# Editing a helical minibinder against an ATP-dependent endonuclease

Target, an ATP-dependent endonuclease from Actinomycetes: MRVKIPIDTLGDARAVLLVEGASDQAAVQALALRRGRDLAAEGVRVLPMGGITNIGHHLVLLGPQGRGLRLAGLYDVAEEGFVQRGLDRAGIATAASTARIAELGFHVCVRDLEDELIRAVGTDGVQEFLDAVGDLRSFRLFQRQPAQQGRELTAQLHRFVGTRSGRKEAYARLMVQALDLDRMPRPLDAVLDSVSAHHLGSNEPGSLPPGR

Starting binder, 76 residues: DDADDDARRRRRRRINRIIIIARLYRIFTRENANGRDAERFFRRSDKLVDRLLERFDRGFSRRAVERAVRRFLRRS

A model of the two together, with the target as the first chain:
């Protein structure tokens, strides 16, 4: 069963920024807002795929073989094979390296975006956040579970955030809102830069190669 | 030295920003049970967060900033 792509909600979009899920979407949108970007006005839509296994389907339908939109995205390092095969299937490129995939607008998170955000905020900052939203007591109870004994604090925080779907999305958005801009995980800035007006011409199908 | 002091000041500002944003979010979710417009909340809160951080820069306490957050949300 394939995830239905909401093509009719794309309107007059010129670019689509593909992400795995709603928490990634929330993070990207929050950073765009902090950077003074209005993605909708730029013709950019951030689209959650409902899982990385759907990326080939999205690339075929939205890319040069379909709607002809500029494409960019975020993925986790373990998922790079799906991205490589999707780019090939969609006629965008036979990607051989992470660097080439990044040139094409697809940027990797080392483990996942939540882990990168937690490390960027720092465990002290995340625990202050839990206290302020009223989740710190629940986190302390979660830490007492036998499965959590012996895990590093960062891993415990990552697991706790993932125990409820609404929490994961809200926390991703809030962490991006709170970070100093120069501490933002690099893939977030890179993917937004890949869809800026500065970069749109270099990744479009049929665009001239970089001339030298 | 100046680099260490700058790093300490930036970390303190980051933690204060986290506290302000989390408090706004908590109050917003309790006050708006039917509200689902998280983007509108974050657009409004970003400007407020900057104004409240200026109060930290002027020497207002964390507790004073938290009180200002509650007063702001009472008006909305």
């Amino acid at each position: 069963m394939r995830v239905k792509i909401p093509i009719d909600t794309l309107g007059d979009a010129r670019a689509v920024l593909l992400v795995e899920g709603a928490s990634d979407q929330a993070a990207v949108q929050a950073l765009a807002l902090r950077r003074g970007r209005d993605l909708a006005a730029e013709g950019v839509r951030v689209l959650p795929m409902g899982g990385i296994t759907n990326i080939g389907h999205h690339l075929v339908l939205l890319g040069p073989q379909g709607r002809g939109l500029r494409l960019a995205g975020l993925y986790d390092v373990a998922e790079e094979g799906f991205v490589q095969r999707g780019l090939d299937r969609a006629g965008i490129a036979t990607a051989a390296s992470t660097a080439r995939i990044a040139e094409l607008g697809f940027h990797v998170c080392v483990r996942d975006l939540e882990d990168e955000l937690i490390r960027a905020v720092g465990t002290d900052g995340v625990q202050e956040f839990l206290d302020a939203v009223g989740d710190l007591r629940s986190f302390r109870l979660f830490q007492r579970q036998p499965a959590q004994q012996g895990r590093e604090l960062t891993a415990q925080l990552h697991r706790f955030v993932g125990t409820r779907s609404g929490r994961k999305e809200a926390y991703a958005r809030l962490m991006v809102q709170a970070l100093d801009l120069d501490r933002m995980p690099r893939p977030l800035d890179a993917v937004l830069d890949s869809v800026s007006a500065h970069h749109l011409g270099s990744n479009e199908p049929g665009s001239l190669p970089p001339g030298r | 030295d100046d680099a260490d002091d700058d790093a300490r000041r930036r970390r303190r500002r980051r933690i204060n920003r986290i506290i302000i944003i989390a408090r706004l979010y908590r109050i917003f979710t309790r006050e708006n049970a039917n509200g689902r417009d998280a983007e509108r909340f974050f657009r409004r809160s970003d400007k407020l967060v900057d104004r409240l951080l200026e109060r930290f820069d002027r020497g207002f306490s964390r507790r004073a900033v938290e009180r200002a957050v509650r007063r702001f949300l009472r008006r909305s």

The target site was mostly helical. It offered a nonpolar surface including F129, A132, V133, L174 and A178, with polar Q177 and charged residues such as E128, D131 and R173 alongside. Binder helix 1 covered much of this surface, while helix 2 reached target L33 and R173.

All structures and binding effects described here were predicted by computation, and none was measured. Each candidate was built from, and compared with, the best design so far, called the current lead.

## Candidate 1: I to A at position 18

Binder I18, in helix 1, rested against target G125, F129 and A178. With alanine there, predicted affinity decreased. No reliable binding arrangement emerged, but alanine was probably too short to fill the space.

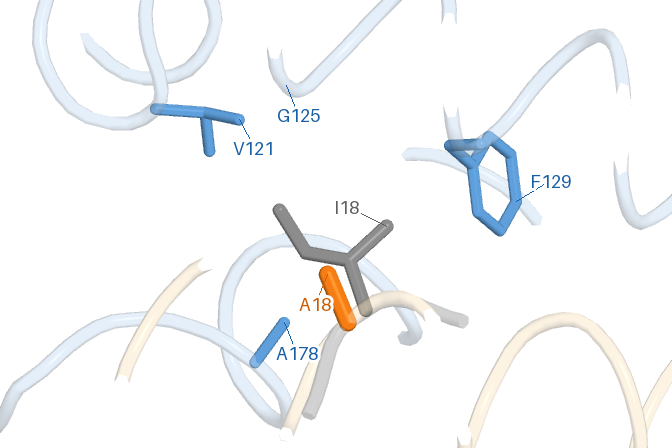
I to A at position 18, overlaid on the lead's pose, with the old side chain gray, the new one orange and target V121, G125, F129 and A178 blue. The close-ups each come from a single predicted structure, whose polar contacts are dashed; the text counts only contacts that most of the models share.

## Candidate 2: F to Q at position 42

In helix 2, binder F42 lay against target R173, L174 and Q177. Glutamine increased predicted affinity, and this candidate became the current lead.

Q42 hydrogen-bonded to target R173 and the backbone of A30, and fitted against A30, L33 and Q177. Binder A38 and F41 gained contact with target R173 and L174 respectively, while binder R43 lost its packing against L33. This partly polar spot likely suited an amide, which can form hydrogen bonds that a phenyl ring cannot.

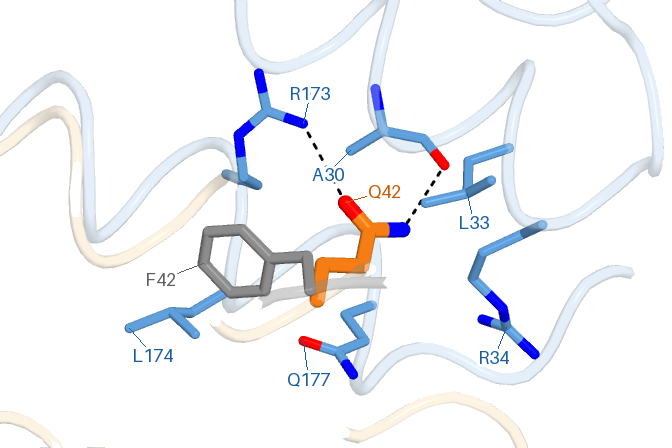
F to Q at position 42, with target A30, L33, R173, L174 and Q177.

## Candidate 3: R to L at position 23, Q to N at position 42

Binder R23, in helix 1, only grazed target A132, whereas Q42 bonded to target A30 and R173. Predicted affinity decreased, and the model could not place the binder confidently. The shorter asparagine may have failed to reach those partners, though neither edit was isolated.

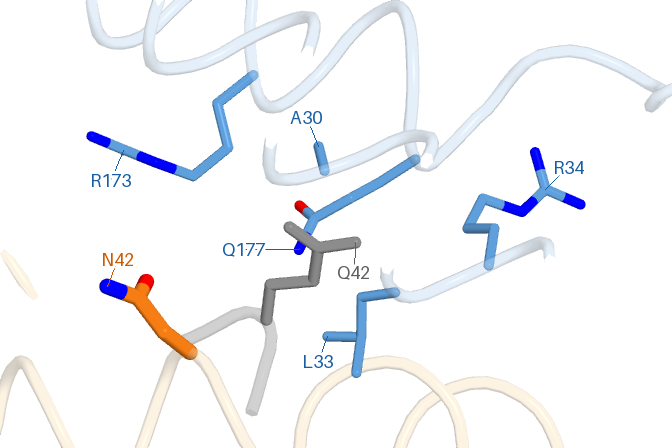
Q to N at position 42, with target A30, L33, R173 and Q177.

## Candidate 4: R to I at position 17, I to L at 19, R to Q at 62

In helix 1, binder R17 hydrogen-bonded to the backbone of target Q177 and touched A178, while I19 brushed target E128 and A132. Binder R62, in helix 3, had no stable partner in the current lead. Together the edits decreased predicted affinity sharply, leaving no dependable pose. Losing the R17 hydrogen bond was one plausible cause.

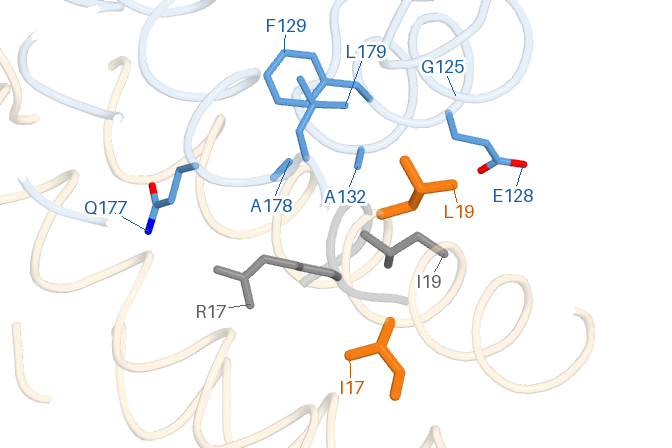
R to I at position 17 and I to L at 19, overlaid on the lead's pose near target E128, A132, Q177 and A178.

## Candidate 5: I to S at position 19, A to V at 22, Q to G at 42

Binder I19 sat at the interface edge, A22 in helix 1 nestled against target F129 and A132, and Q42 linked target A30 and R173. A large decrease in predicted affinity followed, with the new contacts uncertain. Glycine removes the amide and tends to destabilize helices, but the other edits could also have contributed.

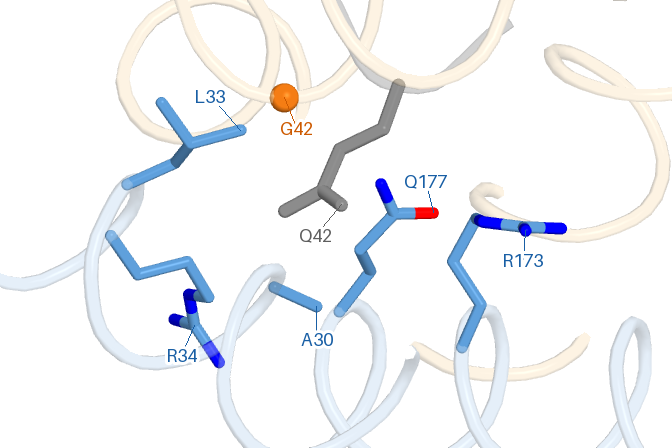
Q to G at position 42, with target A30, L33, R173 and Q177.

## Candidate 6: A to Y at position 22

The methyl group of binder A22 faced target F129 and A132. With tyrosine, predicted affinity decreased greatly. No convincing complex was modelled, probably because the ring was too bulky for such close packing.

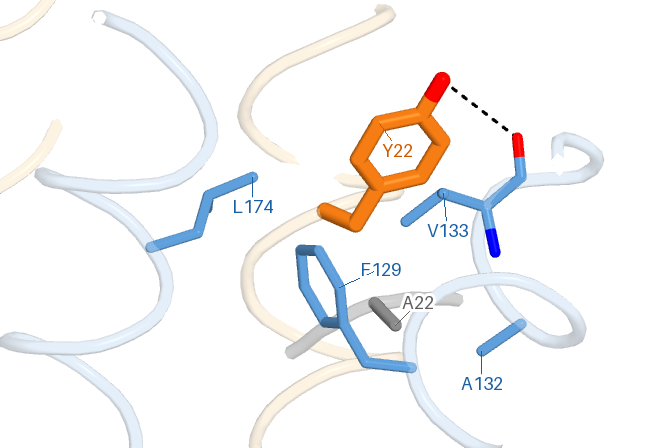
A to Y at position 22, with target F129, A132, V133 and L174.

## Candidate 7: I to F at position 18

Binder I18 occupied the patch formed by target G125, F129 and A178. Phenylalanine decreased predicted affinity and left the placement unresolved. Since alanine had also lost ground, the patch seemed to prefer a medium-sized aliphatic group.

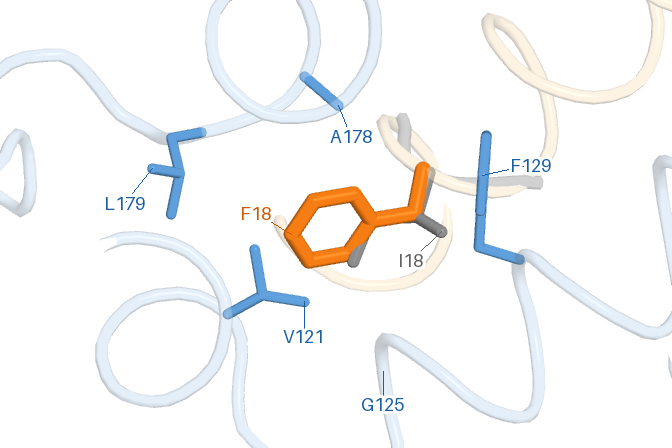
I to F at position 18, with target V121, G125, F129 and A178.

## Candidate 8: Q to A at position 42

Binder Q42 bonded to target A30 and R173 and leaned on L33 and Q177. Trimming it to alanine decreased predicted affinity, and no trustworthy pose remained. Alanine favors helices, so lost side-chain contacts were a likelier cause than a disturbed backbone.

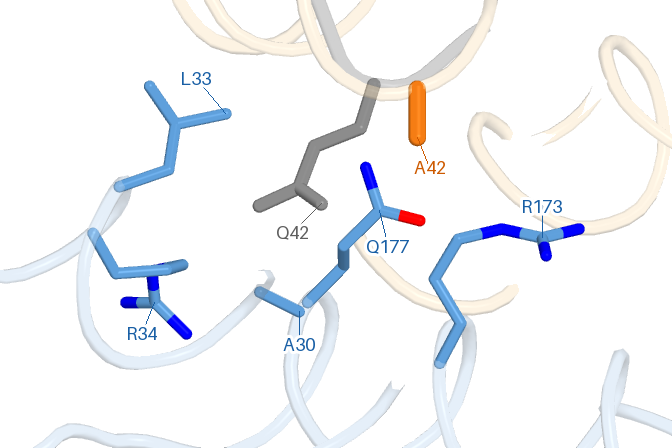
Q to A at position 42, with target A30, L33, R173 and Q177.

## Candidate 9: R to I at position 17

Binder R17 contacted target A178 and the Q177 backbone, but also lay near the like charge of target R34. Predicted affinity decreased steeply, with no clear docking arrangement. Arginine's reach and hydrogen bonding apparently outweighed any repulsion, and this edit alone could have accounted for candidate 4.

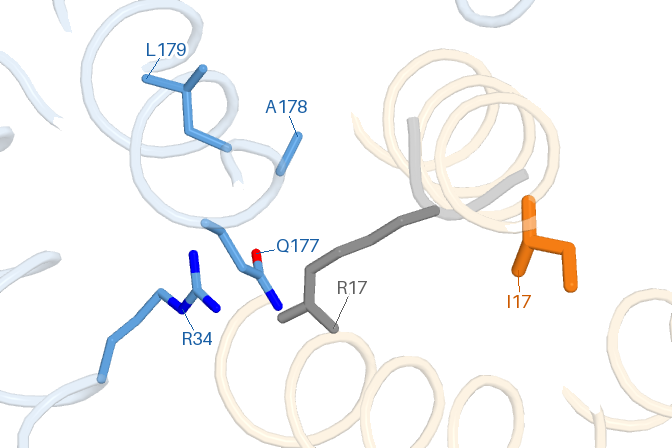
R to I at position 17, overlaid on the lead's pose near target R34, Q177 and A178.

## Candidate 10: Y to F at position 25, F to V at 41, Q to F at 42

Binder Y25 in helix 1 and F41 in helix 2 both touched target L174, while Q42 bonded to target A30 and R173. The combination decreased predicted affinity and gave no reliable contacts. Reversing the earlier glutamine gain probably mattered, although the lost hydroxyl at 25 and ring at 41 could not be judged separately.

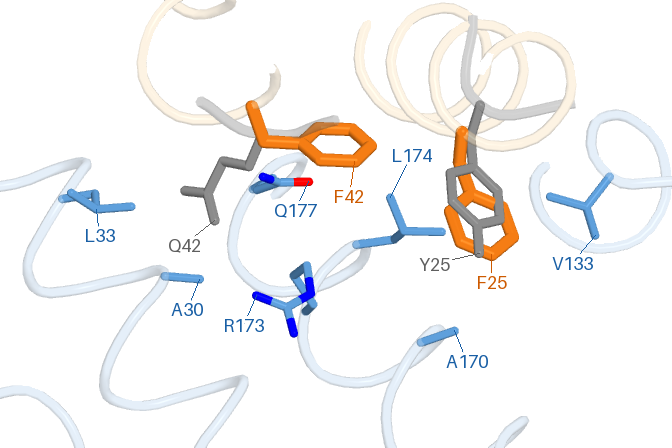
Q to F at position 42 and Y to F at 25, with target A30, R173, L174 and Q177.

## Candidate 11: R to E at position 26, G to R at 35, E to R at 39

Binder R26, in helix 1, lay against target V133. Binder G35, in a loop, had no lasting contact, and E39, in helix 2, skimmed target R173. Predicted affinity decreased markedly, and the pose was uncertain. Repulsion between the new R39 and target R173 was one possibility, as were lost packing at 26 and lost loop flexibility.

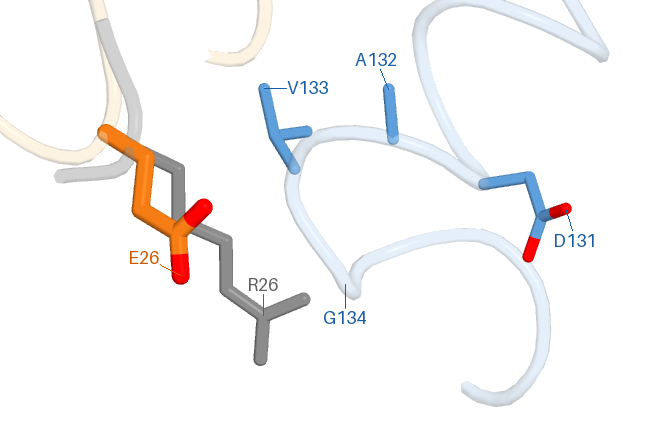
R to E at position 26, with target D131, A132, V133 and G134.

## Candidate 12: R to V at position 17, I to M at 21, F to W at 41

Binder R17 and I21, a helical turn apart, both contacted target Q177 and A178, and F41 met target L174. The result was a large decrease in predicted affinity, without a credible pose. Like isoleucine, valine could not supply arginine's hydrogen bond, though the other edits may have added to the loss.

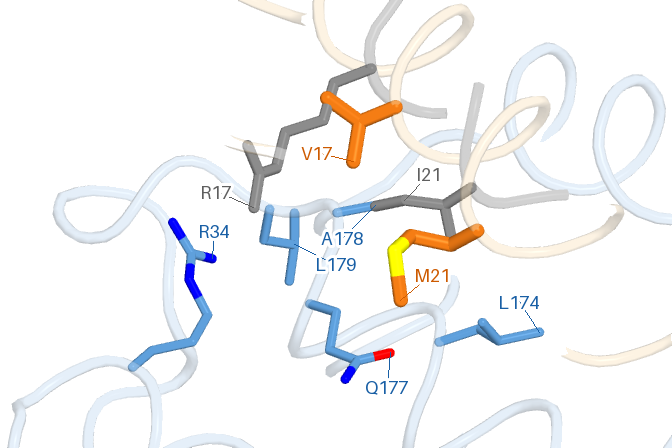
R to V at position 17 and I to M at 21, with target R34, L174, Q177 and A178.

## Candidate 13: A to L at position 22, A to S at 38, F to Y at 41

Binder A22 touched target F129 and A132, while A38 and F41 in helix 2 met target R173 and L174 respectively. Predicted affinity decreased strongly, and the new contacts could not be established. Leucine may have crowded position 22, as suspected for tyrosine, but added polarity in helix 2 was another possible cause.

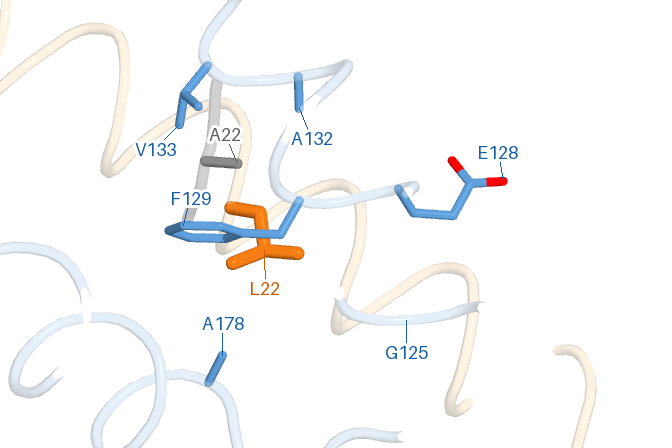
A to L at position 22, overlaid on the lead's pose near target F129, A132 and V133.

## Candidate 14: Q to N at position 42, R to A at position 74

Binder Q42 reached target A30 and R173, whereas R74, in helix 3, made no persistent contact. This pair decreased predicted affinity sharply and yielded no settled pose. Asparagine again may have been too short, but the contacts did not explain why the loss exceeded that of candidate 3.

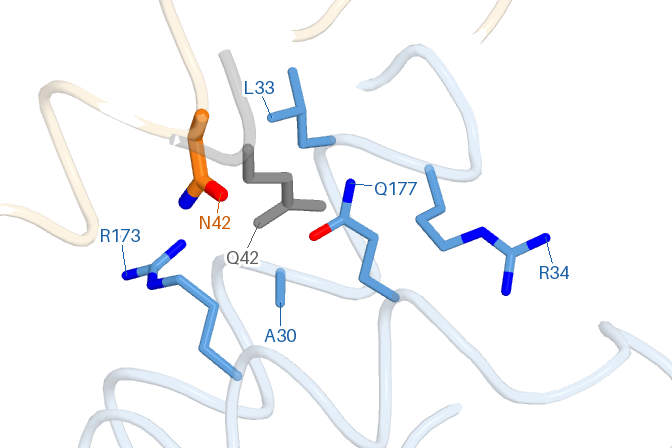
Q to N at position 42, overlaid on the lead's pose near target A30, L33, R173 and Q177.

## Candidate 15: A to P at position 22, R to L at 23, E to Q at 39

Binder A22 sat against target F129 and A132, while R23 and E39 lightly touched target A132 and R173 respectively. Predicted affinity increased, and all three edits joined the current lead.

P22 kept alanine's contacts and added target V133. Binder L23 settled against target A132, Q39 grazed target L33, and R62 gained a salt bridge with target D131. Proline often disrupts helices, but its compact ring may have added packing without crowding. No edit could be credited alone.

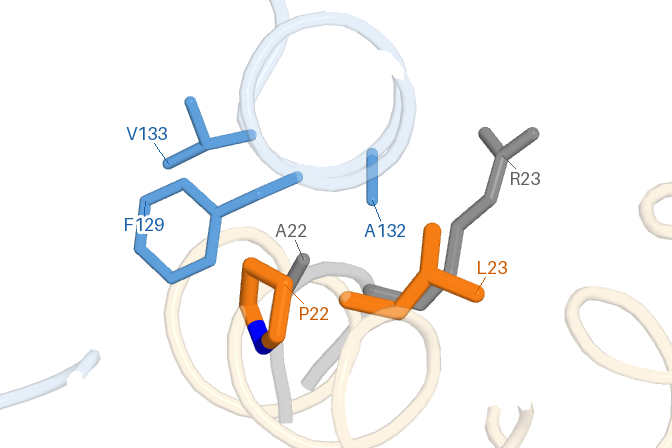
A to P at position 22 and R to L at 23, with target F129, A132 and V133.

## Candidate 16: I to R at position 15, N to G at position 32

In the current lead, neither binder I15 in helix 1 nor N32 in a loop consistently touched the target. The edits increased predicted affinity, and both were kept.

R15 lay along target E128 and formed a salt bridge with it, while G32 made no stable contact. Packing was lost between binder L23 and target A132, and between binder F41 and target Q177. The new charge pair was the likeliest benefit, though glycine could have eased the loop.

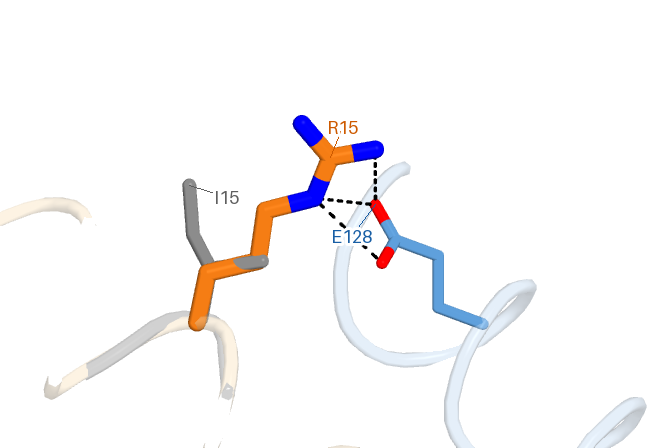
I to R at position 15, with target E128.

## Candidate 17: T to V at position 29, R to D at 43, A to R at 64

Binder T29 in helix 1 and A64 in helix 3 had no regular target partners, and R43 in helix 2 just reached target L33. Predicted affinity decreased greatly, so the current lead stood.

The new side chains remained peripheral, but contacts shifted elsewhere. Binder I18 gained target A178, and binder R30 bonded to the target's V133 backbone and D135. Binder A38 lost target R173, and binder D46 lost its hydrogen bond to target Q177. A loosening of helix 2 may have outweighed the gains.

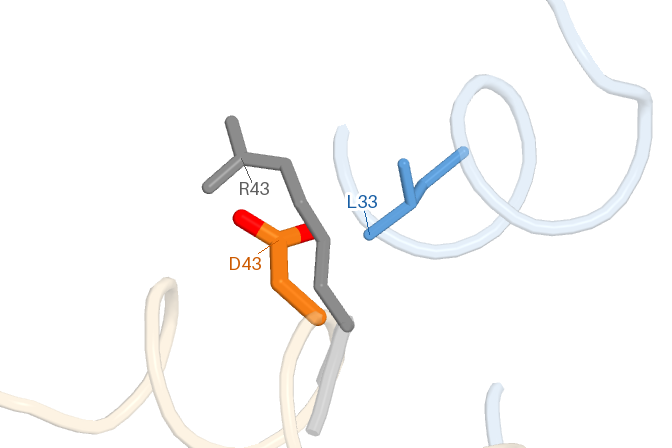
R to D at position 43, with target L33.

## The resulting design

Candidate 16 was the best overall: DDADDDARRRRRRRRNRIIIIPLLYRIFTREGANGRDAQRFQRRSDKLVDRLLERFDRGFSRRAVERAVRRFLRRS

It carried the edits of candidates 2, 15 and 16, and its predicted affinity was far above that of the starting binder.

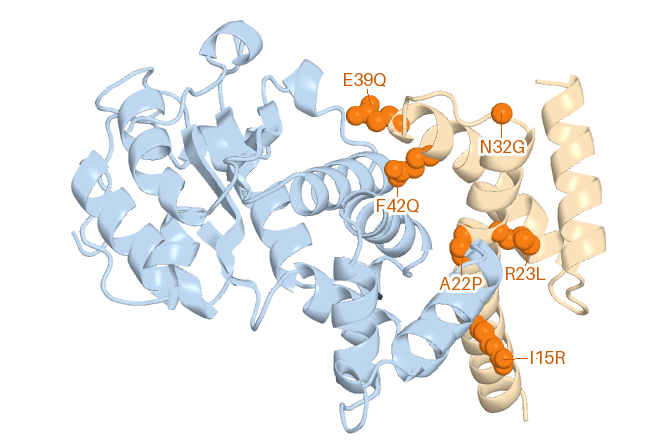
The final complex, with the target pale blue, the binder pale orange and side chains that differ from the start as orange spheres.

## What this target wants from a binder

The predictions favored a closely fitted nonpolar center on binder helix 1. That meant isoleucine at 18 against target V121 and G125, and a compact residue at 22, proline in the best design, against target F129, A132 and V133. Binder I21, Y25 and F41 covered target L174, although none was edited alone.

Around that center, they favored long polar side chains. Binder R17 bonded to the backbone of target Q177 and A178, and Q42 to that of target A30, and single edits supported both choices. Binder arginines also paired with the target's acidic residues: R14 with D180 and D182, R15 with E128, and R62 with D131.

The predictions argued against alanine or phenylalanine at 18, bulky residues at 22, nonpolar replacements for R17, and giving up glutamine at 42. Charge reversals at 26, 39 and 43 also accompanied large decreases in predicted affinity, though they were tried only in combination with other edits.